The target was a universal stress protein from Actinomycetes. Its site combined a helical face, part hydrophobic and part polar, with neighbouring strands that carried both acidic and basic side chains.

The target sequence, possibly one domain of the protein, was: MNPTGPVLVGIDSSENAKSALRWAAGYARHVGVDVEAVIAWDVPATYGYAMVTTPDPPEYEEFAAAALRSTVLEVLGEDAAVVQRTVRGHPAQVLVEATWVASLLVVGSRGHGSWGAALLGSVSQHCVQQAHCPVVVIPHGVTA

The starting binder was a nanobody (VHH): EVQLVESGGGLVQAGGSLRLSCVASGIDISNSILAWYRQPPGNERDWVATILGERTAYADSVKGRFTVSRDNAKNTLYLQMNSLEPEDTATYYCWDTYDRIWGQGTLVTVSS

Predicted starting complex, target first:
């Protein structure tokens, strides 16, 4: 854990992630640390199933960067002082490892594809169990 | 195929310095979270340092003595180790979050 490190926010294009970003930006302003918004991206596996032409890795990163940029703009506006970071990898692994350099991780309770009775989606559950800094979970349906 | 190859270990006297390298192939390290771990003889593997973009973090035991950095053009992660102590004796491993793999390690022995 890095106590002077940024507040990290996990972004996955869900409404819950937008609430997490809004809360994180407000908190970071009060405590005087940077906010870094992180989106994980990866290249779909085509191994063992079919010969499929996939976009090059830079195209996947560019899609993720555009989604992140759009989310930050929507939630915080054009002048937000938020570091936007794309990281290749699985979301849970990326966020957990990034907590080594962070003072706080903020995530939504559920991702864009989460339904059902579970209190936490798989990503937030992994983060709560394995993070290297404190974790704030913003419940689904909560607006900050 | 992704490979991580550590080098630069060796025998050094206490107070000395070493620079470890981890050369990555099959992955572009500029978009990765990378770390150094070490395994002292007969002990578990311990976290040493992590780098994400320009952000770095260090275990308390090495803070101020070790510096993690990278050279994206050479696809290489570095660990500069200064003011080495006998307690720094360990096999040092590079670790990559994306592939969740370890290199073979490079042995650092610090004699008193």
């Amino acid at each position: 854990m890095n106590p002077t490190g940024p507040v990290l926010v996990g972004i996955d294009s869900s409404e819950n992630a937008k609430s997490a970003l809004r809360w994180a930006a407000g908190y970071a302003r009060h405590v005087g640390v940077d906010v870094e918004a992180v989106i994980a991206w990866d290249v779909p596996a085509t191994y063992g199933y079919a010969m499929v032409t996939t976009p090059d890795p830079p195209e996947y990163e560019e899609f993720a960067a555009a989604a992140l940029r759009s989310t930050v703009l929507e939630v915080l506006g054009e002048d937000a002082a938020v570091v936007q970071r794309t990281v290749r990898g699985h979301p849970a692994q990326v966020l957990v490892e990034a907590t080594w350099v962070a003072s706080l991780l903020v995530v939504g309770s559920r991702g864009h594809g989460s339904w059902g009775a579970a209190l936490l989606g798989s990503v937030s559950q992994h983060c709560v169990q394995q993070a290297h800094c404190p974790v704030v979970v913003i419940p689904h349906g909560v607006t900050a | 195929e992704v490979q991580l190859v550590e080098s630069g270990g060796g025998l050094v006297q206490a107070g000395g310095s070493l620079r470890l390298s981890c050369v990555a192939s099959g992955i572009d390290i500029s978009n990765s979270i990378l770390a150094w771990y070490r395994q002292p003889p007969g002990n578990e593997r311990d976290w040493v340092a992590t780098i994400l973009g320009e952000r770095t973090a260090y275990a308390d035991s090495v803070k101020g003595r070790f510096t993690v950095s990278r050279d994206n053009a050479k696809n290489t992660l570095y660990l500069q180790m200064n003011s080495l102590e006998p307690e720094d004796t360990a096999t040092y491993y590079c670790w990559d979050t994306y592939d969740r793999i370890w290199g073979q390690g490079t042995l650092v022995t610090v004699s008193s």

Residues are numbered sequentially along each chain, not by an antibody scheme. All structures and binding changes were computed from predicted interfaces, and none was measured.

At the outset, the binder's CDR1 reached target E61, V87 and R88 and the helix at V94, E97 and A98. CDR2 covered target W100 and V101 and formed salt bridges with D34, E36 and R85, while CDR3 lay against target D42, R88, Q93 and E97. Each design was made from the best one so far, called the parent, and compared with it.

The first design combined A57V in CDR2 with T97Y in CDR3. The alanine had rested on target V101, and the threonine on target Q93 and E97. Carrying both mutations, the binder was greatly impaired in predicted binding relative to the parent. It could not be placed reliably on the target. Added bulk may have crowded the helix, but neither mutation could be blamed alone.

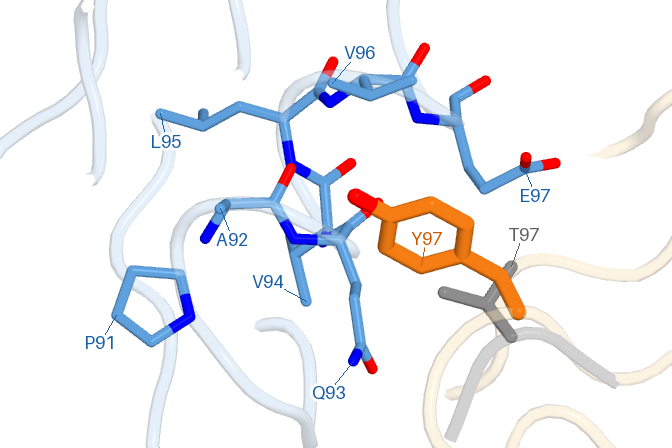
T97Y overlaid on the parent's pose near target Q93, V94 and E97, with the old side chain gray, the new one orange and target residues blue. These views use one predicted model apiece and draw its polar contacts as dashes; the text follows the consensus of the predictions, so the two can differ.

Y98M replaced a CDR3 tyrosine that hydrogen-bonded to target D42 and R88 and lay against G89. Given this mutation, predicted binding dropped. No dependable pose emerged, though methionine's lack of a comparable polar group was a plausible cause.

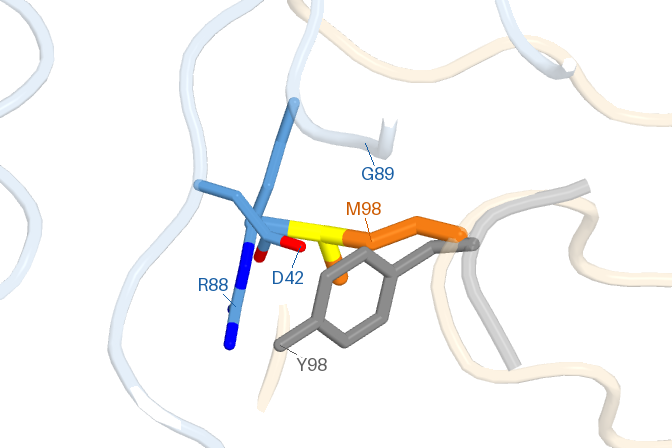
Y98M beside target D42, R88 and G89.

T50F altered a CDR2 threonine seated against target W100 and V101. The computed outcome for engagement of the target was a large loss. The new contacts were uncertain, but a phenyl ring may have been too big for the space beside the helix.

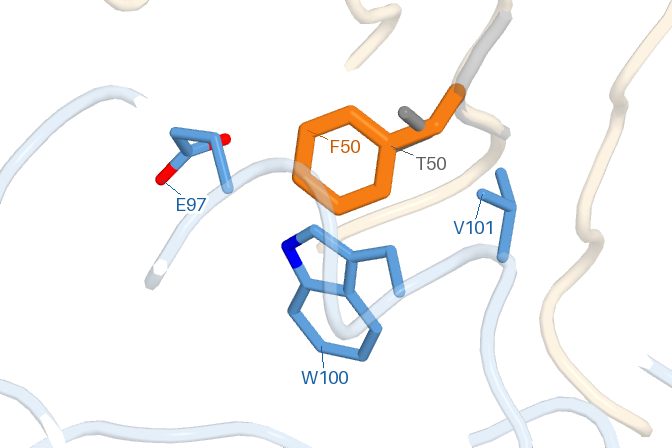
T50F overlaid on the parent's pose, with target E97, W100 and V101.

Y98E put an acid in place of the tyrosine that bonded to target D42 and R88. By prediction, it left the binder holding the target more tightly, and this design became the parent. The glutamate formed a salt bridge with R88, which apparently outweighed its proximity to the target acids D42 and D56. Binder Y37 and T50 also gained hydrogen bonds to target E97, while binder L52 lost touch with target A98.

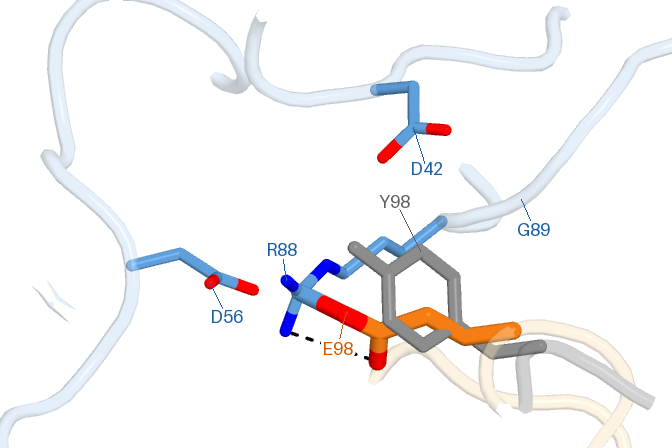
Y98E among target D42, D56, R88 and G89.

G26L and R100Y came together. The CDR1 glycine had made no lasting contact, whereas the CDR3 arginine had touched and hydrogen-bonded to target Q93. Computationally, this binder compared very unfavorably with the parent, and its placement was unresolved. Either losing the arginine's bond or restricting the loop at the glycine could have been responsible.

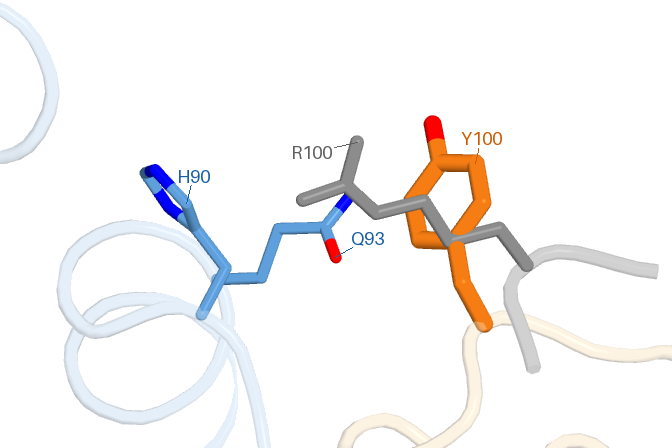
R100Y overlaid on the parent's pose, with target H90 and Q93.

Another design paired N31I with T50D. In CDR1, N31 had hydrogen-bonded to target E61 and, backbone to backbone, to R88. Binder T50 had bonded to target E97 and leaned on W100. With both mutations in place, the modelled binder appeared to underperform the parent badly, and it had no trustworthy pose. An isoleucine side chain cannot hydrogen-bond to E61, and aspartate might repel E97, but these effects were not separated.

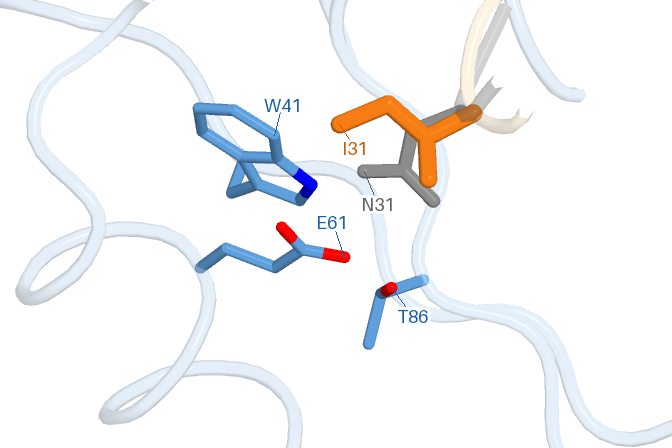
N31I overlaid on the parent's pose, with target W41, E61 and T86.

N31W changed only the asparagine that bonded to target E61 and R88. Carrying tryptophan there, the binder was predicted to be severely impaired relative to the parent. Its contacts could not be established, although the result suggested that a small polar side chain suited this position better than a large ring.

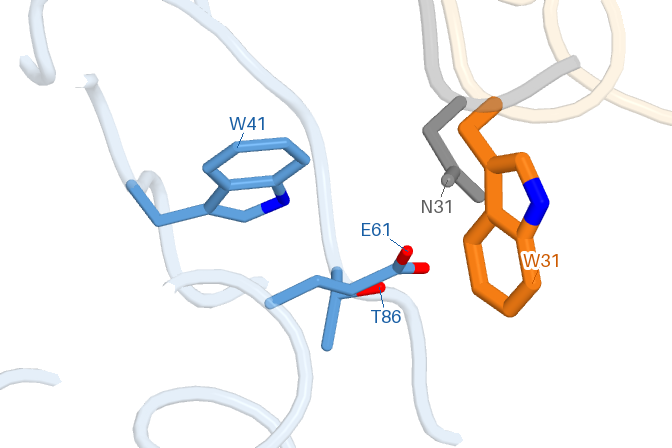
N31W overlaid on the parent's pose, with target W41, E61 and T86.

T97I exchanged a CDR3 threonine that, in this parent, rested only on target E97. Predicted binding rose sharply, and the mutation was carried forward with Y98E. Isoleucine reached target Q93 and V94 as well as E97, probably because it kept threonine's branched shape while offering the helix more nonpolar surface. Elsewhere, binder L52 regained target A98, and binder T56 made a backbone hydrogen bond to target N2. The gain came despite the loss of binder N31's backbone bond to target R88 and of the bonds from binder Y37 and T50 to target E97.

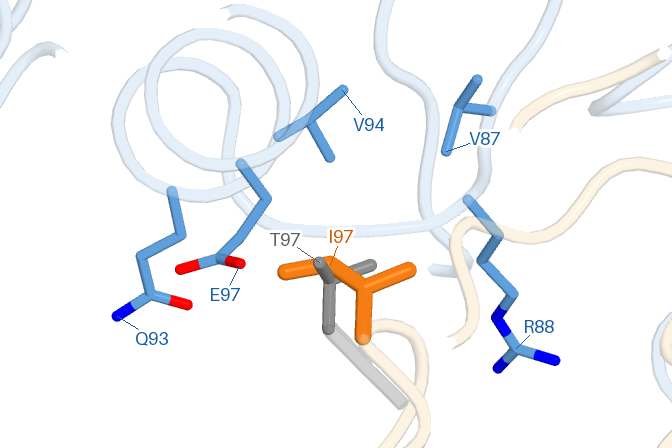
T97I with target V87, R88, Q93, V94 and E97.

N31W was then made in the new parent, where the asparagine retained its hydrogen bond to target E61. The modelled outcome was a heavy loss of engagement, with no reliable pose. Since the backbone bond was already absent, the likelier causes were loss of the E61 bond or the bulk of the indole.

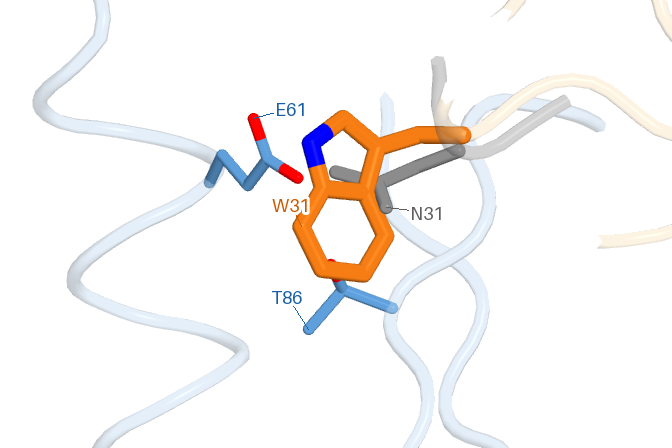
N31W overlaid on the parent's pose, with target E61 and T86.

T50V and L52V placed two valines in CDR2, where the threonine had touched target W100 and the leucine had spanned target R85, A98 and V101. The pair was predicted to leave the binder attached far less tightly. No clear arrangement was found. Removing the hydroxyl, shortening the leucine or both may have spoiled the fit.

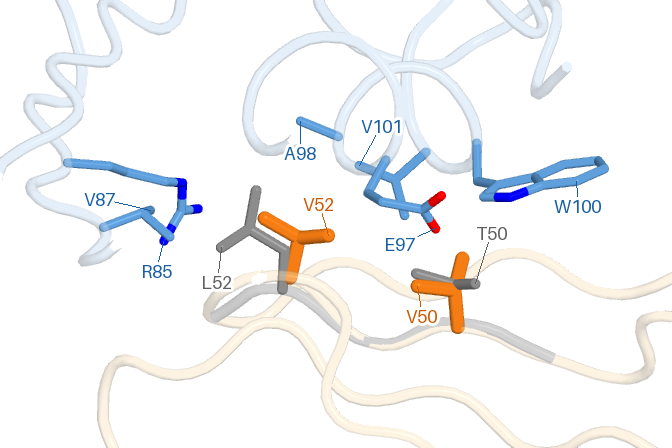
T50V and L52V overlaid on the parent's pose, with target R85, A98, W100 and V101.

G53E and A57N also fell in CDR2. The glycine had only grazed target R85, and the alanine had sat against target V101. Computationally, this binder bound much less favorably than the parent. Its geometry was too uncertain to show whether the glutamate reached R85, and either enlarged side chain may have disturbed the loop.

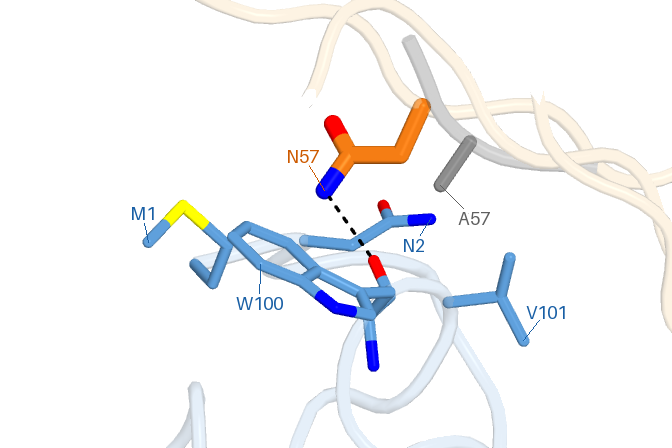
A57N near target M1, N2, W100 and V101.

R55Y replaced a CDR2 arginine that formed salt bridges with target D34 and E36 and lay along P6 and V101. With tyrosine in place, the binder appeared in the model to fall far short of the parent. The new residue touched target G5, P6 and V101 and hydrogen-bonded to D34, but both salt bridges were gone, suggesting that positive charge mattered here. CDR1 also lost contacts with target E61, V94 and E97.

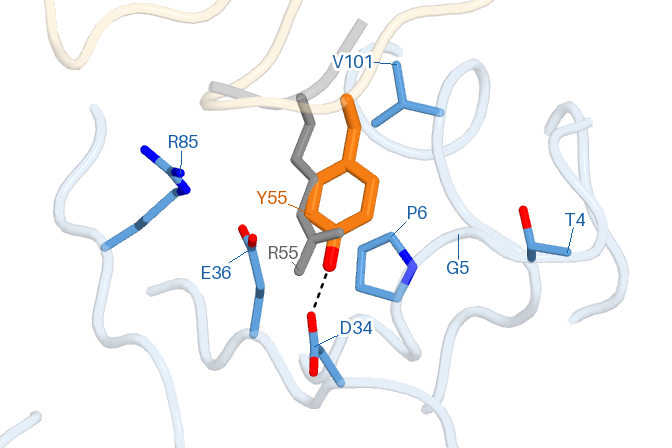
R55Y with target G5, P6, D34, E36 and V101.

A57G was combined with E98S, removing the methyl group that met target V101 and the carboxylate paired with target R88. Carrying these mutations, the binder was improved in predicted binding and became the parent. The glycine only brushed target W100 and V101. The serine hydrogen-bonded to the backbone of R88, while binder D99 took over the salt bridge to that arginine. This double hold on R88 may have helped, although the gain could not be assigned to either mutation.

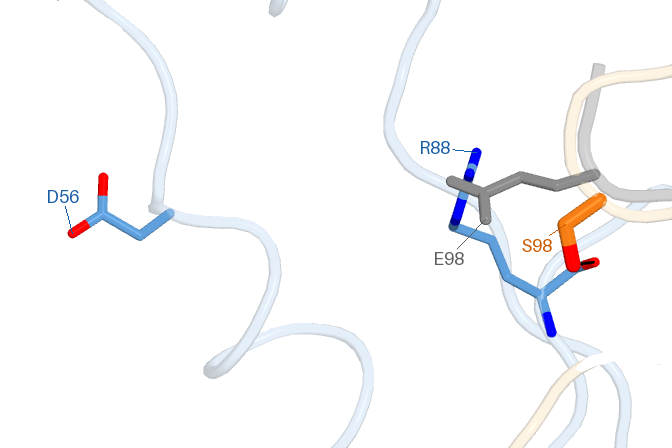
E98S beside target D56 and R88.

S98Y restored the original tyrosine in place of the serine bonded to the backbone of target R88. Computed binding dropped steeply. Tyrosine still touched and hydrogen-bonded to R88, but binder D99 lost its salt bridge and binder L52 left target V101. The ring probably interfered with an arrangement that the smaller serine allowed.

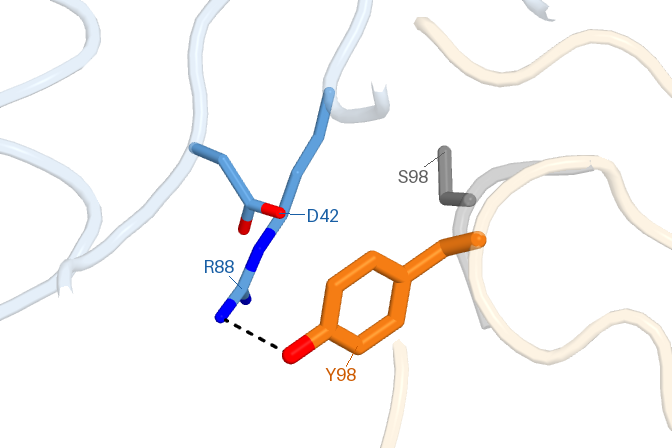
S98Y beside target D42 and R88.

I33Y altered the CDR1 isoleucine nestled among target V87, V94, E97 and A98. The predicted effect on engagement was a large loss. Tyrosine touched only the target strand, at R85 and V87, and binder N31 and T50 lost their respective contacts with target E61 and W100. The hollow between strand and helix seemed too small for the ring.

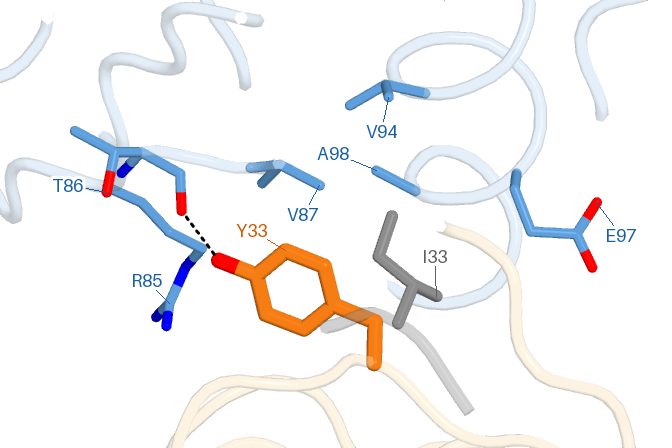
I33Y with target R85, V87, V94, E97 and A98.

L52Y and G57T enlarged two CDR2 residues, a leucine lying on target R85 and V101 and a glycine skimming target W100 and V101. Together they were expected to leave the binder holding on much more weakly. The model gave no firm pose, so crowding near V101 by either residue remained a conjecture.

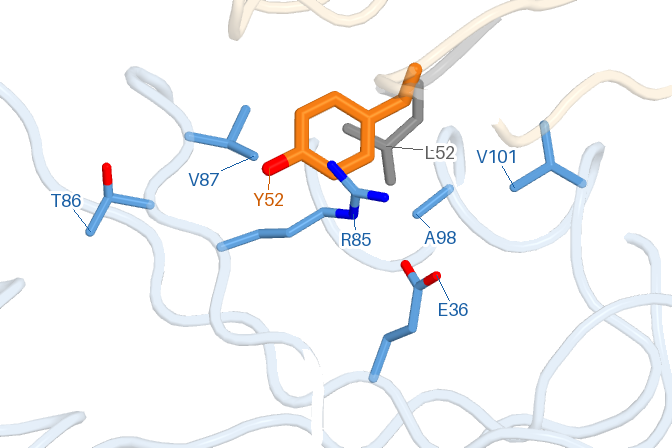
L52Y overlaid on the parent's pose, with target E36, R85, A98 and V101.

G57W changed that glycine alone, at its glancing contact with target W100 and V101. Computationally, the binder compared very poorly with the parent and could not be positioned with confidence. Lack of room was the likely reason, consistent with the paired designs that had put valine, asparagine or threonine here.

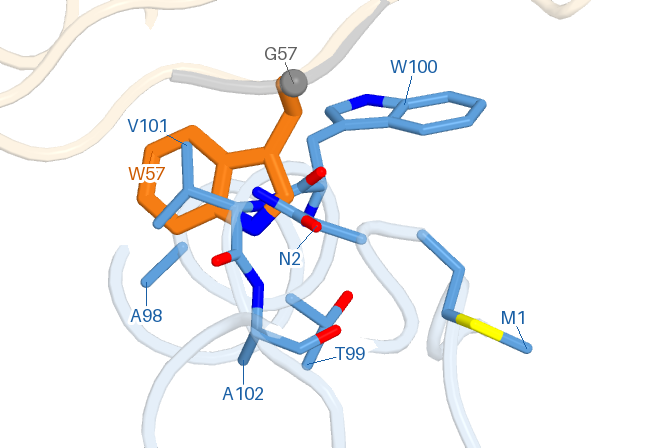
G57W overlaid on the parent's pose, with target M1, N2, W100 and V101.

The best design overall differed from the start by A57G, T97I and Y98S. It was predicted to bind far better than the starting nanobody, and its interface was modelled with confidence.

Its sequence was: EVQLVESGGGLVQAGGSLRLSCVASGIDISNSILAWYRQPPGNERDWVATILGERTGYADSVKGRFTVSRDNAKNTLYLQMNSLEPEDTATYYCWDISDRIWGQGTLVTVSS

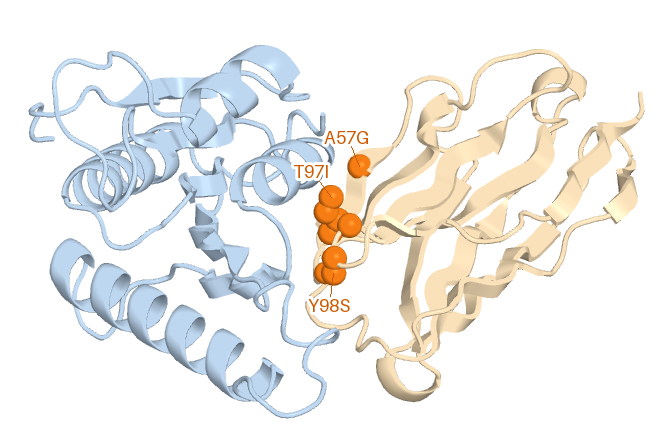
The whole final complex, with the target pale blue, the binder pale orange and the side chains that differ from the start as orange spheres.

The predictions favored a binder that met the target's helix with aliphatic side chains: I33 between target V87 and V94, I97 against target Q93, V94 and E97, and L52 on target V101. Beside target W100, which framework W47 of the binder also touched, they favored threonine at binder position 50 and glycine or alanine at 57.

Around this core, the preferred side chains were polar and matched to their partners. Binder N31 bonded to target E61, binder R55 paired with target D34 and E36, and binder E54, which was never varied, paired with target R85. Target R88 was best served by a small polar residue at binder position 98, with an acid next to it at 99. The predictions argued against removing the positive charge at binder position 55 and against aromatic rings at 31, 33, 50, 57 and 98, where smaller residues consistently fared better.